# A nanobody against UPF0102 protein UB51_13115

How does a binder cover a greasy patch while also satisfying the charges beside it? That is the problem at this site on the Paenibacillus UPF0102 protein UB51_13115, where a helix presents nonpolar side chains next to a glutamate, flanked by a strand carrying an arginine.

Target sequence: MNGQMHNNTRKQKGAAAEEAAALHLIAEGYHILDRNWRCRSGELDIVACKDDVIVIVEVRSRTGNTTQFGTPAESVNARKMSQVRKTAEVYLYYKQIETQTIRFDVMAVNLNKELTVLKMEHILDAF

Starting nanobody: EVQLVESGGGVVQPGGSLRLSCVASRIDFSKIIMAWYRQTPGNQRDWLATISETGSTLYADSVKGRFTVSRDNAKNTVYLQMNSLRPEDTALYYCRDGYGGYWGQGTLVTVSS

Folding the sequences together gives this model.
């Protein structure tokens, strides 16, 4: 019982943050190639493109009064960074994308309890 | 290939209103994010508003409170309702498919007395 309620709340928060991130990326001039792309190596939250650069965007969300973001790279640990890089390699192979610059970004999203976006920060080249 | 056609532009006096339409074809419109931009001569395109497949919206500060983006998935159409128009809103207006990166041809809005 508690695990399902906890998972639904976490799932709702993650979905709201990812949707907000996608809107923000489009506002910044990106277009979206994929969302929630999966393979055995892991999952890519958002794959976007701008100016011939493929950008893998990891979406991180926080709830409450955390309007000052710390170091966003510190909130994505080394194991996660490695997993995302490996998954991106699989993505490029599967999509037959060659000779393209790739970049790894973080979109840090601060939500209130109603899942309204309080603040968003797009951190380029985060890892 | 995706096709985007903007319409509804025209000449309007300051303080007036216009409603722009963008009809999308050859795409599963219900699953894509759509956005509006505008461009004045000699400048890059400025983002104005975005609407998600679920109807969530985001606006540029310059138009927030004056412009409203909406969509009708049954008609494969996104709209931009522009109220309280000012001379500085004079521009060529474009819609864009956020997933394929496609642009329409644009529709001209002129705000002048």

All structures and binding effects here come from computation, not experiment. Numbering is sequential along each chain and follows no antibody scheme.

In the starting model, the nanobody's Ile33, Thr50 and Leu58 gather around the target's Leu23, while its Ser52, Thr54 and Ser56 hydrogen-bond to the target's Glu19. Its CDR3 loop meets the target's strand at Ile32 and Arg35. Each trial mutates the best nanobody design so far and is compared with it.

## The helix face and neighbouring strand

What would you expect Leu58→Ile, in CDR2, to do to binding strength?

Result: Probably weaken it. Leucine packs against the target's Leu23 and His24, whereas isoleucine keeps only Leu23. Both are equally large and nonpolar, so branching nearer the backbone seems to fit this surface less well.

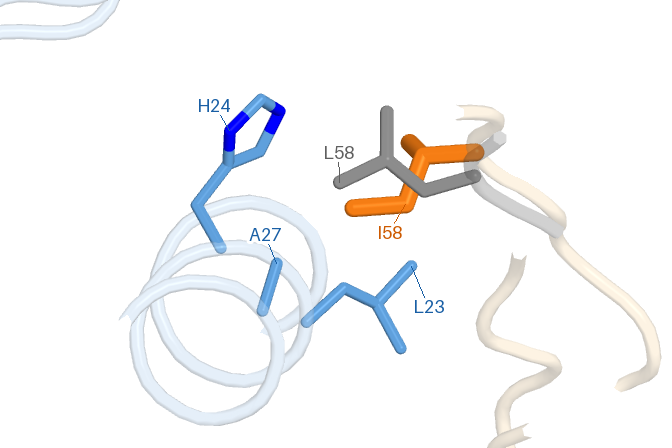
Leu58→Ile beside the target's Leu23, His24 and Ala27, with the old side chain gray, the new one orange and target residues blue. The close-ups each come from a single predicted structure, whose polar contacts are dashed; the discussion ignores those that don't recur across predictions.

What does Ile51→Gln, in CDR2, do to the interaction?

Result: It is predicted to loosen it greatly. Ile51 only grazes the target's Leu23, yet the variant has no reliable bound arrangement. Direct contacts do not explain this; the isoleucine may support CDR2 from within, a job poorly suited to a polar amide.

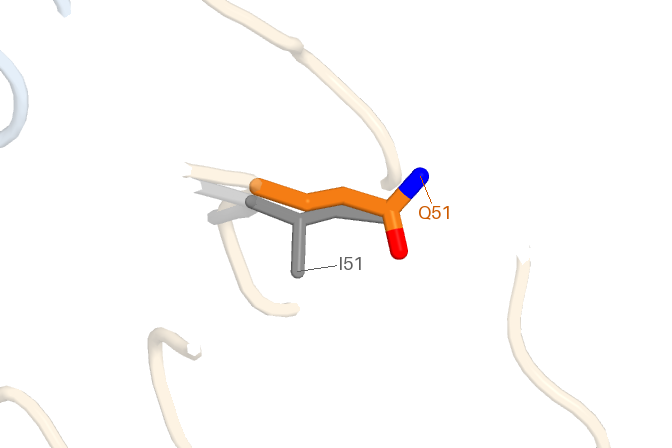
Ile51→Gln, with no target residue near enough to be drawn.

Is the CDR3 variant Gly98→Met predicted to bind more strongly?

Result: No, it appears to bind far more weakly. Gly98 makes a backbone-to-backbone hydrogen bond with the target's Ile32, and with methionine the complex becomes uncertain. Such a close approach may need glycine's small size or flexibility.

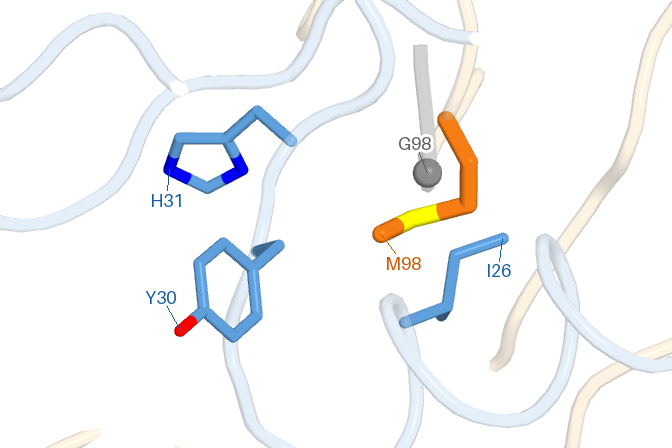
Gly98→Met near the target's Ile26, Tyr30 and His31.

## CDR2 around Glu19 and Leu23

How would you expect Ser56→Arg to affect binding?

Result: It probably strengthens it. Serine offers a hydrogen bond to the target's Glu19. Arginine forms a salt bridge with that residue, lies against the target's Ala20 and Leu23, and hydrogen-bonds to the backbone of its Leu115. The nanobody's Thr54 also gains packing against Glu19. A long, positively charged side chain suits this mixed surface, though which contact matters, if any, is unclear. Arg56 is carried forward.

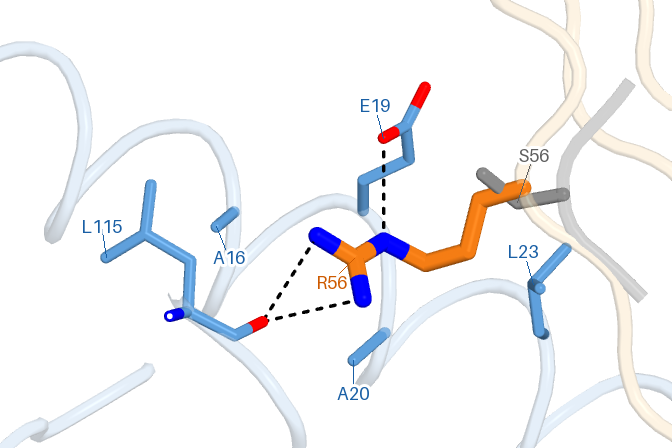
Ser56→Arg among the target's Ala16, Glu19, Ala20, Leu23 and Leu115.

What happens to the interaction with Ser52→Arg?

Result: It loosens sharply in the prediction. Ser52 hydrogen-bonds to the target's Glu19 and nestles against both Glu19 and Leu23. The arginine variant cannot be placed on the target with confidence. Its charge complements the glutamate, but this spot probably has room only for a small residue.

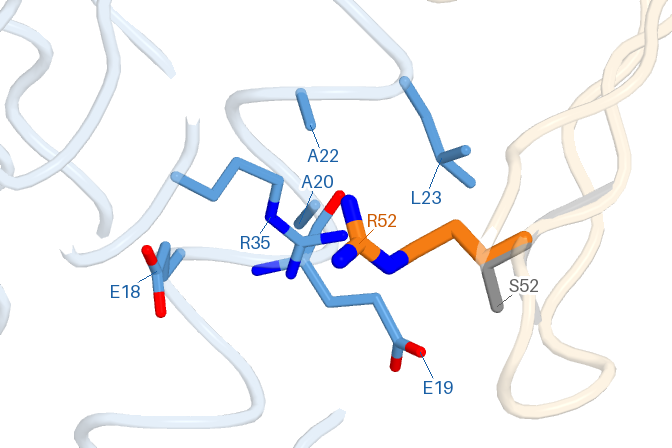
Ser52→Arg overlaid on the earlier design's pose, near the target's Glu19, Ala22, Leu23 and Arg35.

Is the Arg56→Ala variant predicted to bind more strongly?

Result: No, it appears comparable. Alanine merely rests against the target's Glu19, giving up the salt bridge and the contacts with Ala20, Leu23 and Leu115. The nanobody's Ile33 and Thr54 also lose packing against the target's Ala22 and Glu19, respectively. Arginine's extra contacts thus seem dispensable and do not readily explain its advantage over serine. Arg56 stays.

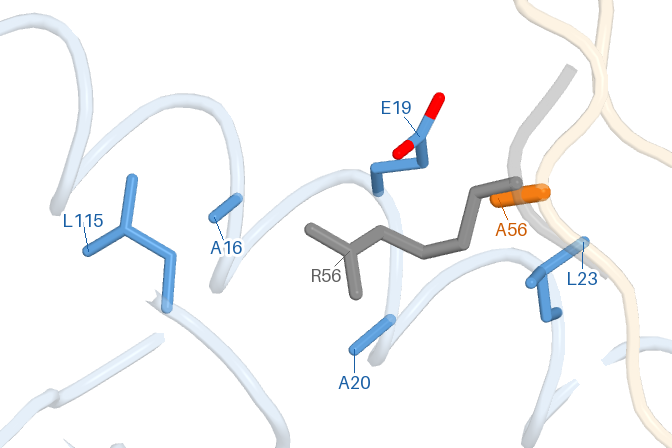
Arg56→Ala among the target's Ala16, Glu19, Ala20, Leu23 and Leu115.

What would you expect from Leu58→Asn?

Result: Probably much weaker binding. Leu58 leans on the target's Leu23, and asparagine leaves no convincing complex. Though similar in size, it likely pays a price for shedding water against a hydrocarbon that cannot hydrogen-bond.

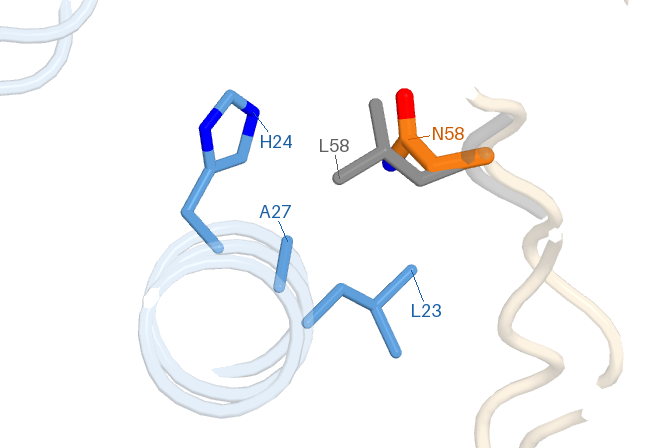
Leu58→Asn overlaid on the earlier design's pose, beside the target's Leu23, His24 and Ala27.

What does Ser52→Asp do to the interaction?

Result: It is predicted to loosen it severely. The serine's hydrogen bond to the target's Glu19 and its fit against Leu23 give way to an uncertain pose. Aspartate would put two negative charges side by side. Since arginine also fares badly, the position seems to need a small, neutral side chain.

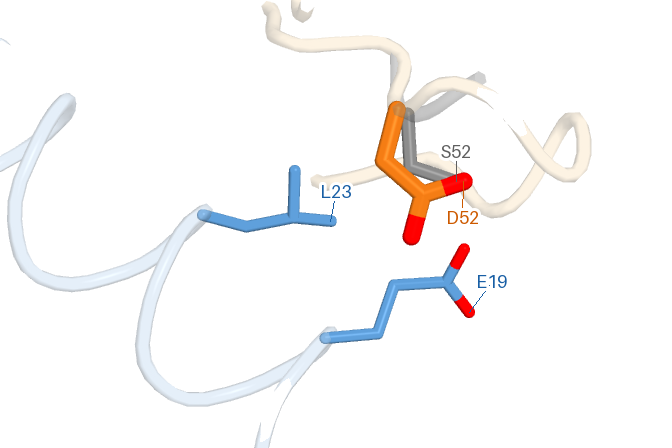
Ser52→Asp overlaid on the earlier design's pose, beside the target's Glu19 and Leu23.

## The interface margins and the nonpolar patch

Is the CDR2 variant Thr57→Val predicted to bind more strongly?

Result: No, it appears to bind more weakly. Threonine just brushes the target's Leu23, and valine makes no lasting contact. Nearby, the nanobody's Thr54 loses its packing against the target's Glu19, and Arg56 its packing against Ala20. Valine has threonine's shape without the hydroxyl, so that group may help position the loop.

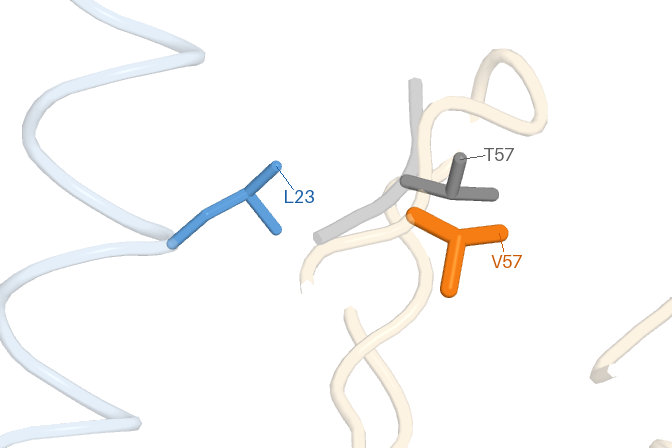
Thr57→Val near the target's Leu23.

What would you expect Gly101→Ser, in CDR3, to do to binding?

Result: Probably very little. Neither residue touches the target consistently, so a small polar addition seems to have little to gain or disturb. The nanobody's Ile33 loses contact with the target's Ala22 at no evident cost. Gly101 stays.

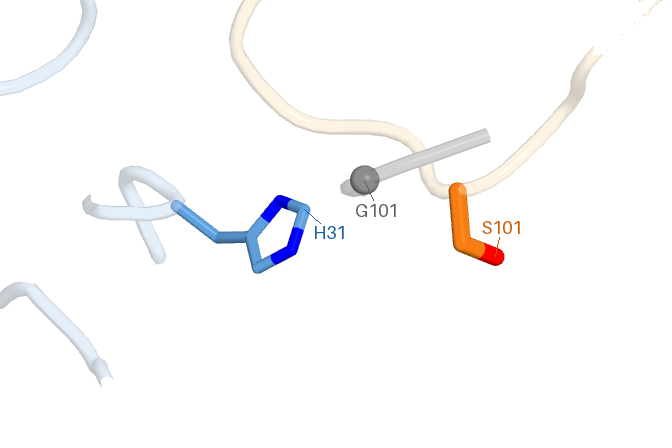
Gly101→Ser near the target's His31.

How does Leu58→Glu change the interaction?

Result: The modelled interaction becomes far looser. Where leucine packs against the target's Leu23, glutamate yields no dependable binding geometry. A charge is likely hard to bury on this nonpolar surface, echoing the asparagine trial.

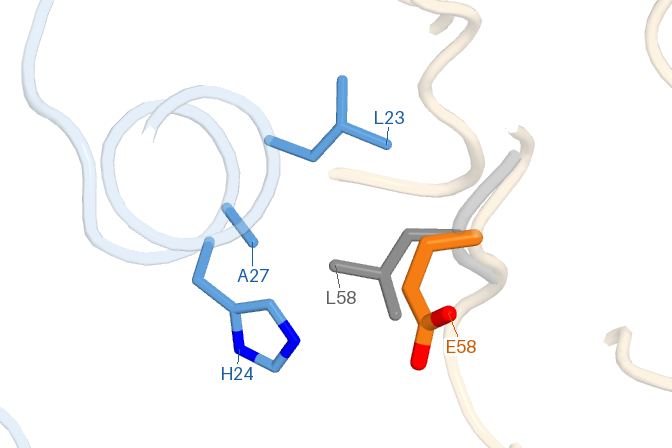
Leu58→Glu overlaid on the earlier design's pose, beside the target's Leu23, His24 and Ala27.

Is the Ile33→Leu + Thr57→Met variant predicted to bind more strongly?

Result: No, it appears to bind much more weakly. In CDR1, Leu33 meets the same target residues as isoleucine: Ala22, Leu23 and Ile26. Met57, like threonine, only skims Leu23, while the nanobody's Arg56 loses contact with the target's Ala20. These small differences do not account for so large a drop. Position 57 again lacks its hydroxyl, but neither mutation can be blamed alone.

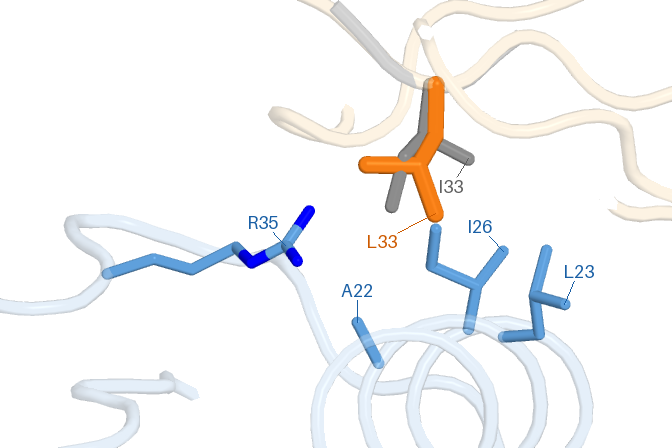
Ile33→Leu beside the target's Ala22, Leu23, Ile26 and Arg35.

## Contacts along the helix and strand

How would you expect Thr54→Ser, in CDR2, to affect binding?

Result: It probably strengthens it. Threonine hydrogen-bonds to the target's Glu19 and packs against it. Serine gives up the packing, keeps the hydrogen bond and adds another through its own backbone. Removing the methyl group may let the loop settle more closely around the carboxylate. Ser54 joins Arg56 in the best design so far.

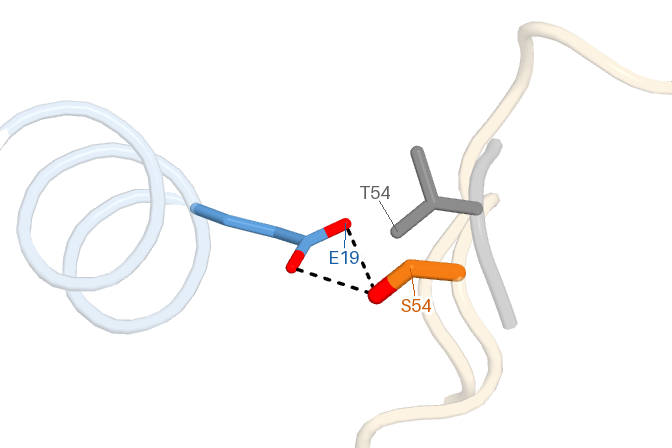
Thr54→Ser beside the target's Glu19.

What does Leu58→Gly do to the interaction?

Result: It is predicted to loosen it drastically. Leucine covers the target's Leu23 and His24 in the best design so far, and without that side chain no trustworthy pose emerges. Glycine presumably leaves a gap and may also make the backbone too flexible.

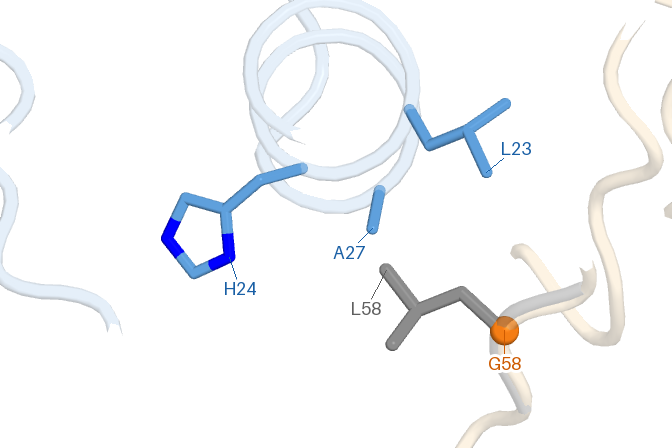
Leu58→Gly overlaid on the earlier design's pose, beside the target's Leu23, His24 and Ala27.

Is the Leu58→Phe variant predicted to bind more strongly?

Result: No, it appears far weaker. Replacing the leucine that sits against the target's Leu23 and His24 again leaves the complex in doubt. Phenylalanine is nonpolar, but its rigid ring may be too bulky. Together, the trials here suggest that size, shape and nonpolar character all matter.

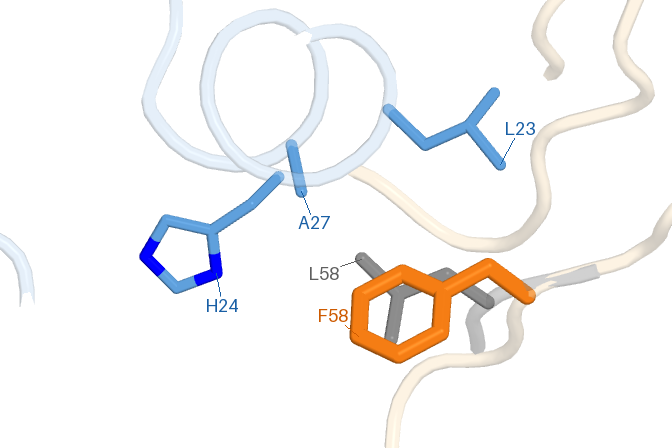
Leu58→Phe beside the target's Leu23, His24 and Ala27.

What would you expect Thr50→Ala + Tyr99→Lys to do to binding?

Result: Probably strengthen it. In CDR2, Thr50 packs against the target's Leu23 and Ile26, which alanine touches only lightly. In CDR3, Tyr99 rests on the target's Ile32, whereas lysine glances off His31, Ile32 and Leu33. Lighter contacts do not explain the gain. Alanine might relieve crowding or avoid burying a hydroxyl, but neither mutation is tested alone. Both are kept.

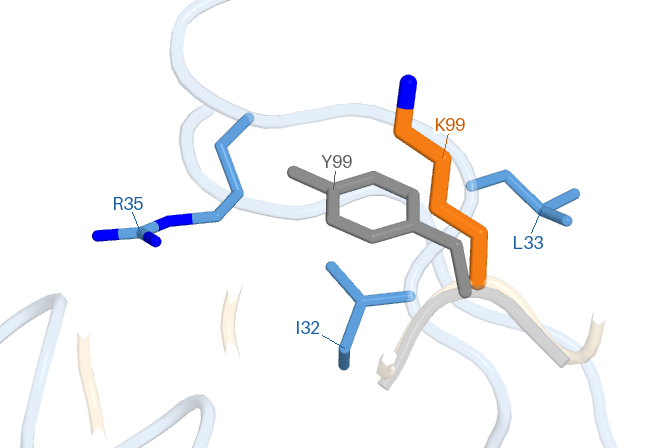
Tyr99→Lys near the target's Ile32, Leu33 and Arg35.

## What this target wants from a binder

The best design overall carries Thr50→Ala + Thr54→Ser + Ser56→Arg + Tyr99→Lys. It is predicted to bind far more strongly than the starting nanobody, with a confidently modelled interface.

Final nanobody: EVQLVESGGGVVQPGGSLRLSCVASRIDFSKIIMAWYRQTPGNQRDWLAAISESGRTLYADSVKGRFTVSRDNAKNTVYLQMNSLRPEDTALYYCRDGKGGYWGQGTLVTVSS

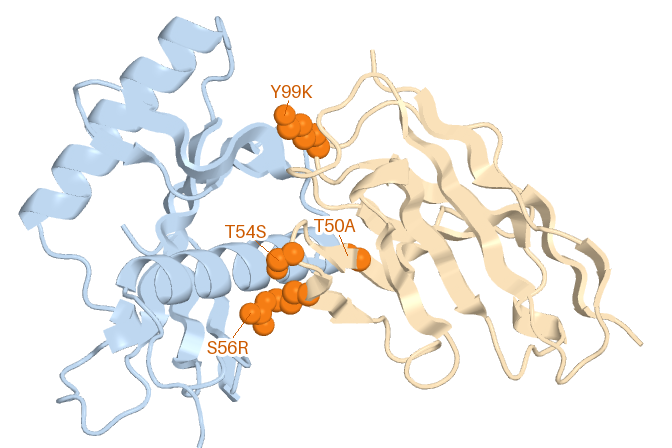
The whole final complex, with the target pale blue, the nanobody pale orange and side chains that differ from the start as orange spheres.

The predictions favor closely fitted nonpolar residues around the target's Leu23. The nanobody's Leu58 outperforms every replacement tried, and its Ile33 covers the target's Ala22, Leu23 and Ile26. Its Trp47, never varied, rests on the target's Ala27.

Around the target's Glu19, they favor small hydrogen-bond donors, namely the nanobody's Ser52 and Ser54. Position 56 accepts arginine or alanine, and in the final model Arg56 keeps its packing and its bond to the target's Leu115 backbone without the salt bridge. Along the strand, the nanobody's Gly98 pairs with the target's Ile32 backbone. Its untested Glu53 forms a salt bridge with the target's Arg35, despite lying near the like-charged Glu19. Ala50 and Lys99 are supported only as a pair.

The predictions argue against charge at nanobody position 52, bulk at 98, and polar, undersized or differently shaped residues at 58. They also favor leaving Ile51 and Thr57 alone, since both appear to matter while hardly touching the target.